# Mutating a minibinder against a CIA30 family protein

The target is a CIA30 family protein from Pseudomonadota, possibly a single domain of it. The site comprises two strand edges and their adjoining loops.

Target: MQAEVSTENNGGFVQMALDLADGEALDASSYAGLEIEVFGNGERYNAHLRTTDTRLPWQAYRASFSAEPQWRRLLLPFSDFAPHRIDQPLRRDRLRRLGLVAIGRPFTAELCVARVALYRGDD

Starting binder, 65 residues: RPDPRSNGAEFNVPIPARGESSTHVYEGYVWDAEARRFRLVRATVYLRVDEDGYLLIPWRARPVD

Modelled complex:
């Protein structure tokens, strides 16, 4: 059984990063999360959110998703974005960047993302 | 040219204006732990923002060798 394997498997990554508000902060405090449509090669990917609180390049809030080989609509609630190397909780009023990250198999990344939007809670 | 302080590559892609599209080709070095070397990876990214402001991003990354 590979009890420790996942923490030491340091393969490379490829990240495509998008500036959400032209270098300014995007206030998403009235929204519940990200809505995306994805189509890919069946691999897992991360979505990274960076805010004005993530000052170092390795800091992010992370959620993962699978990119099935058919179009799927995914909801990624902000509560699913776990802090990575940052002690501050995700503050939704200061988003800056969205990263799409191929970590598991970065040498075979194939991903289409459509309709990147914010969604509101229970309406 | 590999950066020994990083095992991956990050590409900052500008979002085009509403109703426009753009295509970008990037290359960067990514650590291949199985081969124990950095490999040059080419990423091709297409972005389109439709008239409603929704973003479409087909992208692909593959080794060049």
């Amino acid at each position: 059984m590979q009890a420790e394997v996942s923490t030491e498997n340091n393969g490379g990554f490829v990240q495509m990063a998008l500036d959400l508000a032209d270098g300014e902060a995007l206030d998403a405090s009235s929204y519940a999360g990200l809505e995306i449509e994805v189509f890919g090669n069946g691999e897992r990917y991360n979505a990274h959110l960076r805010t004005t609180d993530t000052r170092l390049p390795w800091q992010a809030y992370r959620a993962s998703f699978s990119a099935e080989p058919q179009w799927r609509r995914l909801l990624l609630p902000f509560s699913d974005f776990a802090p990575h190397r940052i002690d501050q909780p995700l503050r939704r009023d200061r988003l800056r960047r969205l990263g799409l990250v191929a970590i598991g198999r970065p040498f075979t990344a194939e991903l289409c993302v459509a309709r990147v939007a914010l969604y509101r809670g229970d309406d | 040219r590999p950066d020994p302080r990083s095992n991956g590559a990050e590409f900052n892609v500008p979002i085009p204006a509403r109703g426009e599209s753009s295509t970008h080709v990037y290359e960067g070095y990514v650590w291949d732990a199985e081969a124990r070397r950095f490999r040059l990876v080419r990423a091709t990214v297409y972005l389109r923002v439709d008239e409603d402001g929704y973003l479409l991003i087909p992208w692909r990354a593959r080794p060049v060798d």

The binder's first strand pairs with target Phe13 to Ala17, and its fourth with target Ala109 to Arg115. Nothing here is measured: structures are predicted, and each effect is judged from the model's score for the interface. Every mutation is in the binder, and each variant is compared with the template, the best design so far.

## 1. Positions 32 and 55

Glutamate goes in place of Asp32, which touches target Phe107, and lysine in place of Leu55, which touches target Val116. Predicted binding is reduced, and the model cannot place the binder reliably. Lysine may suit the nonpolar neighbour poorly, though either mutation could be responsible.

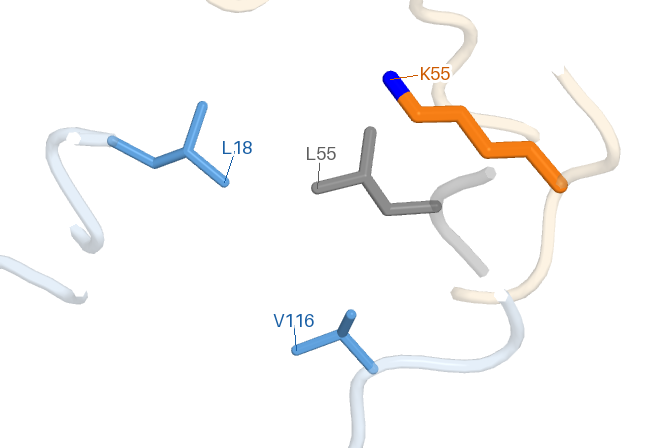
Lysine in place of Leu55 near target Leu18 and Val116, overlaid on the template's pose, with the old side chain gray, the new orange and the target blue. In every panel, a dashed line is a polar contact in that particular model; some don't hold up in repeat predictions, and the text doesn't count them.

## 2. Positions 8, 45 and 56

This variant has valine in place of Gly8, tyrosine in place of Val45 and valine in place of Leu56. The originals graze target Phe13, touch Met16 and touch Ala114, respectively. Computed binding goes down, with no dependable complex. Added bulk at 8 or 45 may crowd the interface.

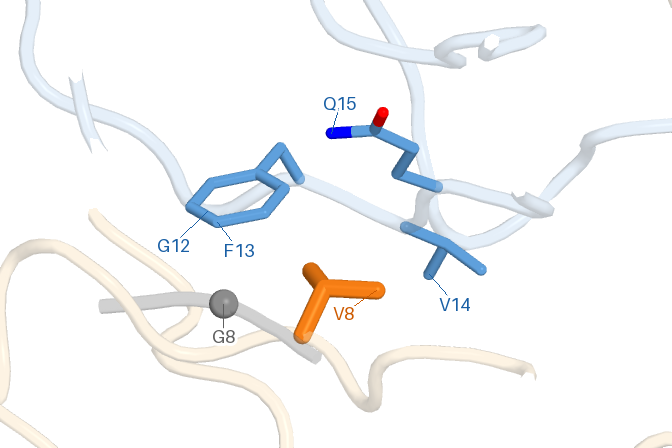
Valine in place of Gly8, overlaid on the template's pose beside target Gly12 to Gln15.

## 3. Positions 7, 11 and 13

Aspartate goes in place of Asn7, glycine in place of Phe11 and alanine in place of Val13. Asn7 hydrogen-bonds to the backbone of target Gly11, while the other two contact target Val14 and Met16. The variant is inferior by the score, its placement uncertain. Plausibly it sacrifices both a hydrogen-bond donor and nonpolar cover.

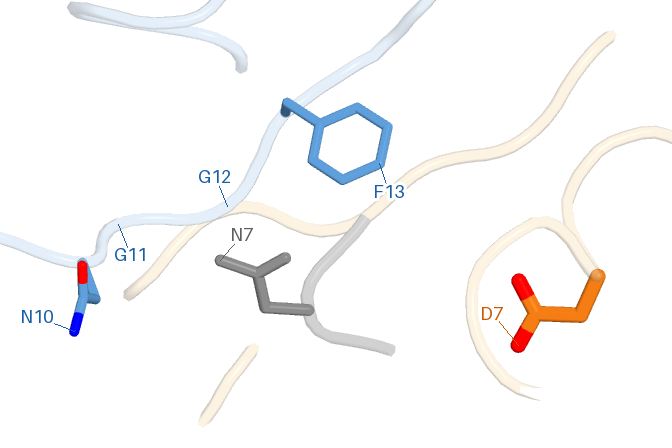
Aspartate in place of Asn7, overlaid on the template's pose near target Asn10 to Phe13.

## 4. Positions 10, 11 and 30

Here we have glutamine in place of Glu10, tyrosine in place of Phe11 and arginine in place of Val30. Glu10 salt-bridges to target Arg50, Phe11 touches target Val14, and Val30 meets target Gly12, Phe13 and Phe107. The variant is less likely to bind, by the model, and finds no convincing arrangement. Losing a charge pair or adding polar groups at nonpolar contacts could explain it.

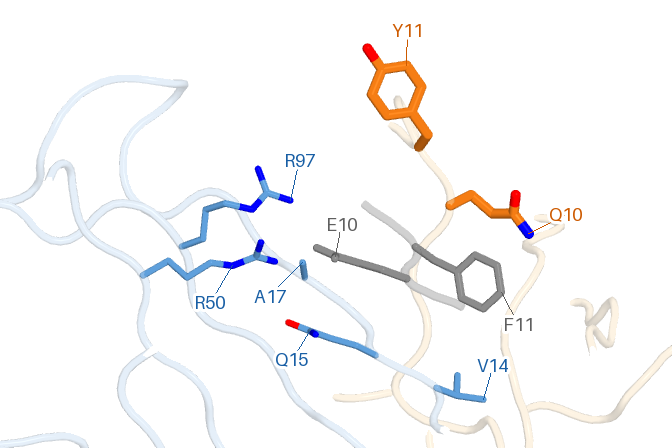
Tyrosine in place of Phe11 and glutamine in place of Glu10, overlaid on the template's pose near target Val14, Arg50 and Arg97.

## 5. Positions 55, 59 and 61

Methionine goes in place of Leu55, phenylalanine in place of Trp59 and valine in place of Ala61. Leu55 touches target Val116, Trp59 lies against target Val14, Met16, Leu100, Ala109 and Leu111, and Ala61 pairs with the target's Ala109 backbone.

Predicted binding is improved, making this the template. Met55 keeps leucine's contacts, Phe59 retains target Val14, Met16 and Leu111, and Val61 adds side-chain contact with target Val14, Pro106, Phe107 and Ala109. The smaller ring and larger neighbour may share this surface better, but no mutation is isolated.

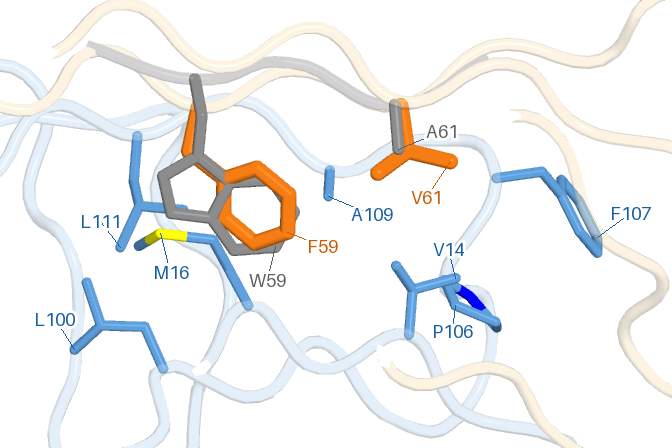
Phenylalanine in place of Trp59 and valine in place of Ala61, with target Val14, Met16, Phe107 and Leu111.

## 6. Positions 55, 60 and 63

The mutations are asparagine in place of Met55, methionine in place of Arg60 and threonine in place of Pro63. Met55 contacts target Val116, Arg60 brushes target Ala109 and Glu110, and Pro63 rests against target Phe107. Computed binding falls sharply, leaving no trustworthy structure. As with lysine, a polar residue at 55 is one suspect.

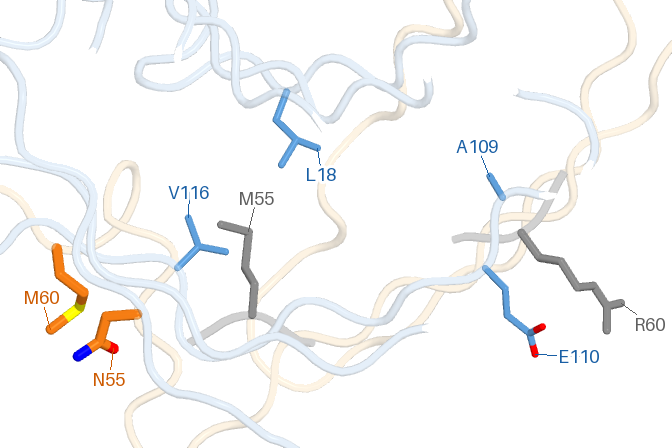
Asparagine in place of Met55 and methionine in place of Arg60, overlaid on the template's pose near target Val116 and Glu110.

## 7. Positions 10, 11 and 59

Histidine goes in place of Glu10, now bridging target Arg50 and Arg97, and leucine in place of both Phe11 and Phe59, which flank target Val14. The combination is predicted to be severely damaging, and the binder's position is unresolved. The missing acid, the missing rings or both may be responsible.

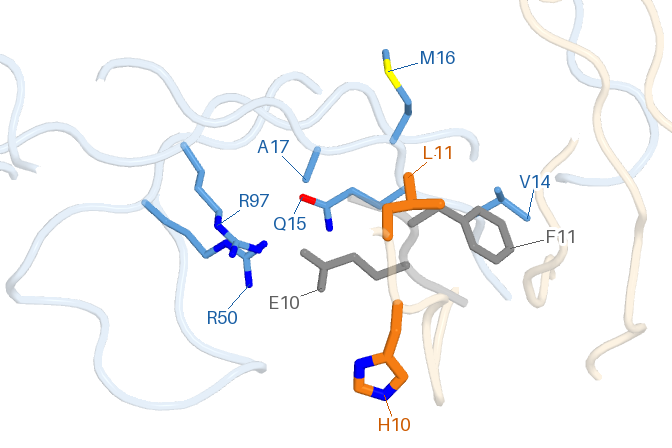
Histidine in place of Glu10 and leucine in place of Phe11, overlaid on the template's pose near target Val14, Arg50 and Arg97.

## 8. Position 58

The sole mutation is methionine in place of Pro58, which touches target Cys112. The variant is superior by the score and becomes the template. Met58 keeps that contact, and binder Ile57 and Phe59 reach target Leu100, although Met55 and Val61 lose some contacts. Proline lacks a backbone NH and suits strands poorly, so removing it probably lets this strand settle.

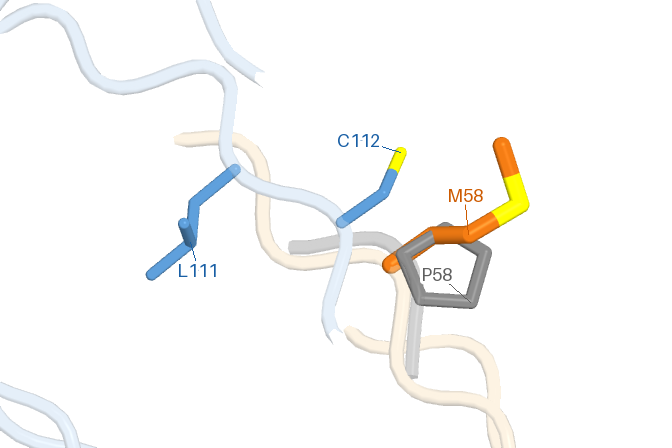
Methionine in place of Pro58, beside target Leu111 and Cys112.

## 9. Position 12

Aspartate goes in place of Asn12, which hydrogen-bonds to target Arg97. Predicted binding is essentially unchanged, so the template stays. A salt bridge replaces the hydrogen bond, perhaps gaining little more than it costs to strip water from the charges.

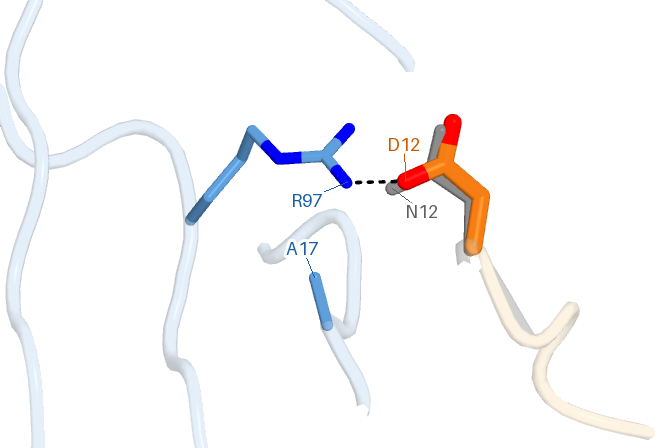
Aspartate in place of Asn12, with target Ala17 and Arg97.

## 10. Positions 8, 59 and 63

This variant carries asparagine in place of Gly8, aspartate in place of Phe59 and valine in place of Pro63. Gly8 skims target Phe13, Phe59 meets target Val14, Met16, Leu100 and Leu111, and Pro63 touches target Phe107. By the model it is far less likely to bind, and no credible complex emerges. A carboxylate in that hydrophobic patch is the likeliest cause.

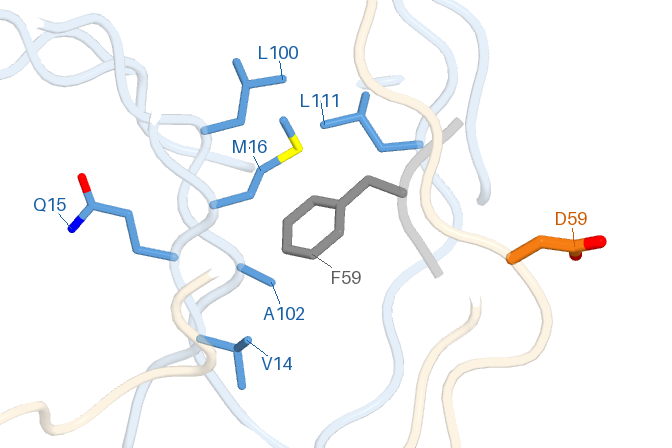
Aspartate in place of Phe59, overlaid on the template's pose among target Val14, Met16, Leu100 and Leu111.

## 11. Positions 12 and 30

Aspartate in place of Asn12, the partner of target Arg97, now comes with alanine in place of Val30, which touches target Phe107. Computed binding goes up, and both mutations are carried forward.

Asp12 again forms its salt bridge, while Ala30 makes only glancing contacts. Binder Asn7 gains a backbone hydrogen bond to target Phe13, and Val61 regains target Pro106 and Phe107. Since aspartate alone was neutral, the gain apparently needs alanine, which may let the target's loops sit closer.

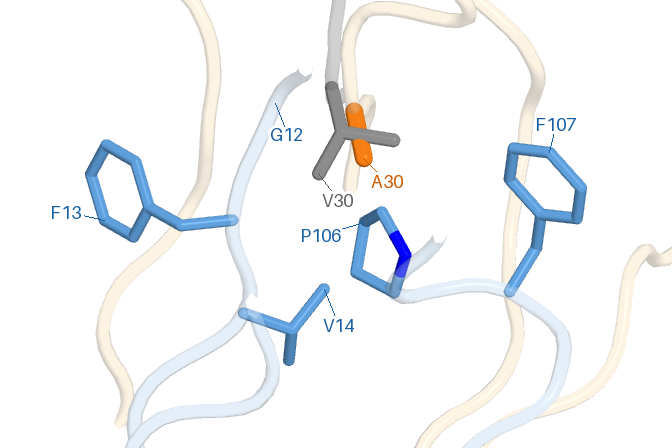
Alanine in place of Val30, near target Phe13, Val14, Pro106 and Phe107.

## 12. Positions 1, 3 and 54

Methionine goes in place of Arg1, asparagine in place of Asp3 and glutamate in place of Tyr54. Only Tyr54 has a steady partner, target Arg115. The set is predicted to be advantageous and joins the template.

Glu54 salt-bridges to that arginine, though binder Met55 loses its backbone bond there and Phe59 loses side-chain contact with target Leu111. The charge pair is the likely contributor, since positions 1 and 3 still make no lasting contact, but it is not tested alone.

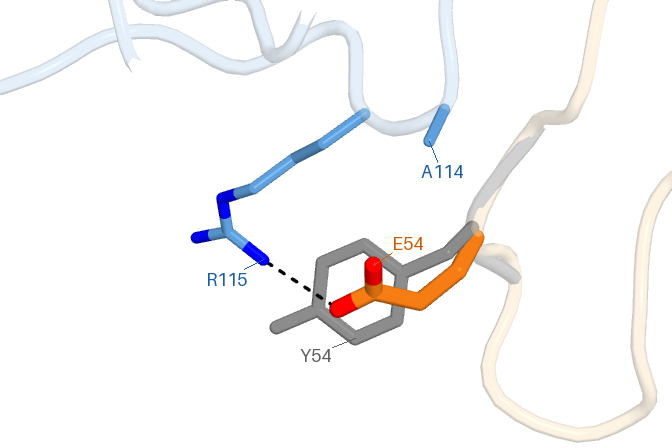
Glutamate in place of Tyr54, beside target Ala114 and Arg115.

## 13. Positions 11, 39 and 62

Here alanine goes in place of Phe11, valine in place of Arg39 and serine in place of Arg62. Phe11 covers target Val14, Arg39 lies against target Phe107, and Arg62 bonds to target Glu110 and the Ala109 backbone. Predicted binding is greatly reduced. Ala11 preserves the strand pairing, but all those side-chain interactions vanish, suggesting that pairing alone is insufficient.

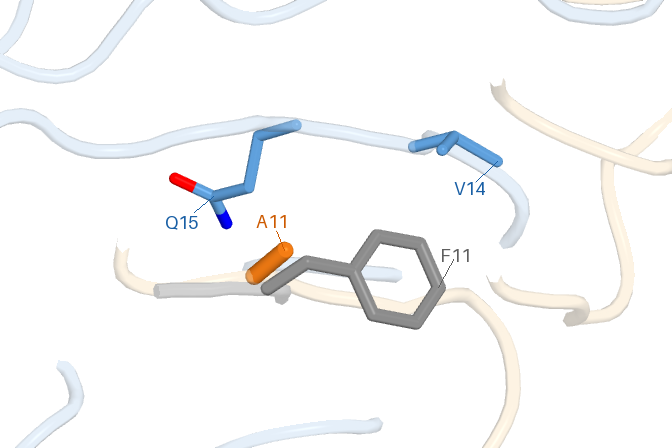
Alanine in place of Phe11, with target Val14 and Gln15.

## 14. Positions 9 and 47

Arginine goes in place of Ala9, which pairs with the backbone of target Phe13 and Gln15, and aspartate in place of Leu47, which grazes target Leu18. The variant is far inferior by the score and cannot be positioned reliably. Arginine may crowd the pairing, or aspartate may unsettle the binder's fold.

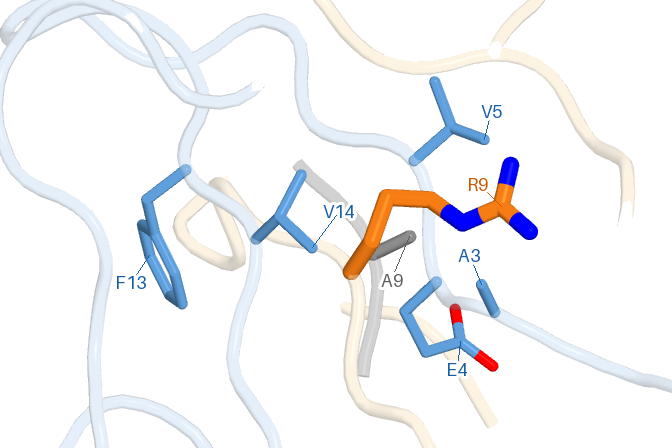
Arginine in place of Ala9, overlaid on the template's pose near target Ala3 to Val5, Phe13 and Val14.

## 15. Positions 10, 59 and 60

The mutations are glutamine in place of Glu10, valine in place of Phe59 and methionine in place of Arg60. Glu10 bridges target Arg50 and Arg97, Phe59 touches target Val14 and Met16, and Arg60 now bridges target Glu110. Computed binding drops steeply. These salt bridges disappear and Val59 falls short of target Val14, so the cost may be shared.

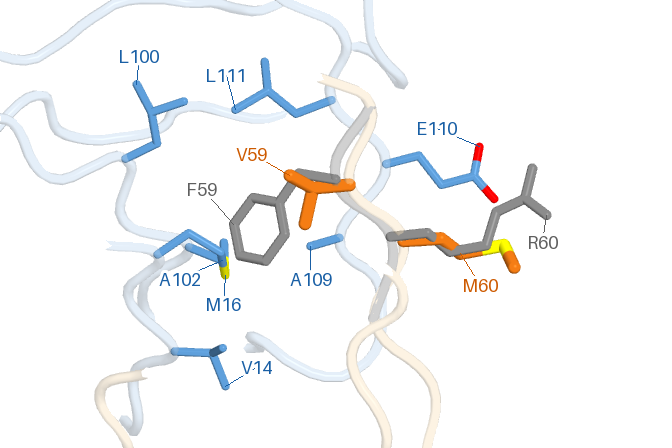
Valine in place of Phe59 and methionine in place of Arg60, with target Val14, Met16 and Glu110.

## 16. Position 57

Tyrosine goes in place of Ile57, which touches target Met16, Leu100 and Val113. This is predicted to be highly damaging. Tyr57 keeps the same partners and backbone pairing, so the contacts do not explain the result. The larger, hydroxyl-bearing ring may strain this nonpolar pocket.

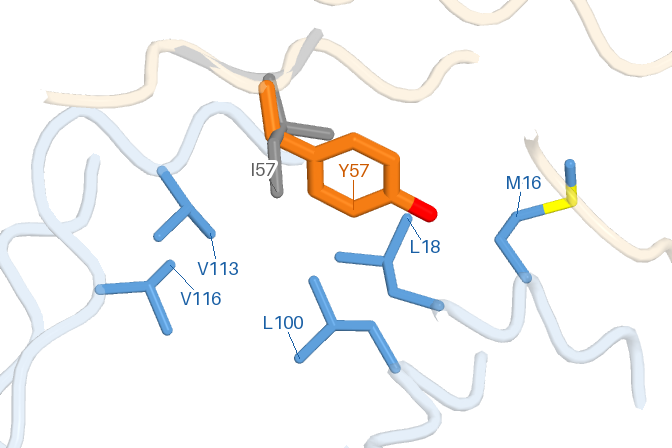
Tyrosine in place of Ile57, among target Met16, Leu100 and Val113.

## What this target wants

The best design is variant 12, far superior to the start by the score, with a confidently predicted interface.

Final binder: MPNPRSNGAEFDVPIPARGESSTHVYEGYAWDAEARRFRLVRATVYLRVDEDGEMLIMFRVRPVD

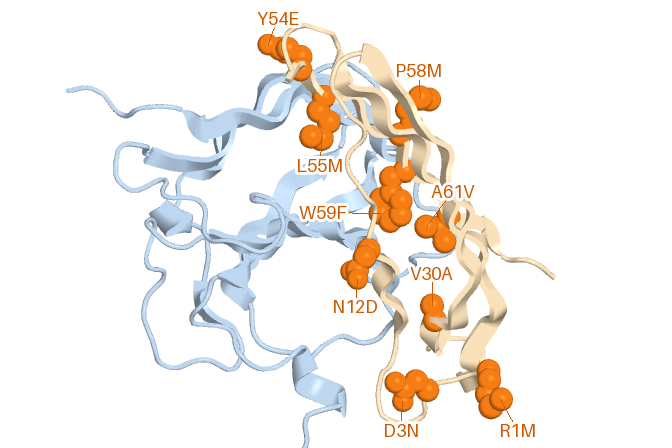
The final complex, with the target pale blue, the binder pale orange and side chains that differ from the start as orange spheres.

The predictions favor backbone pairing along both target edges, through binder residues 7 to 13 and 57 to 61, with methionine preferred over proline at 58. Between the edges, the target's nonpolar patch around Val14 and Met16 is best served by phenylalanine at binder positions 11 and 59, isoleucine at 57 and valine at 61. Positions 8, 9 and 30 appear to need small residues, and 55 a nonpolar one.

Around the rim, the favored design matches charges: binder Glu10 with target Arg50 and Arg97, Glu54 with target Arg115, and Arg60 and Arg62 with target Glu110. An acid at 12 adds little alone.

The predictions argue against tyrosine at 57, shrinking the rings at 11 and 59, putting charge into the nonpolar patch, and removing the salt bridges of 10, 60 and 62. Only the first is tested singly, so the rest remain inferences from combined mutations.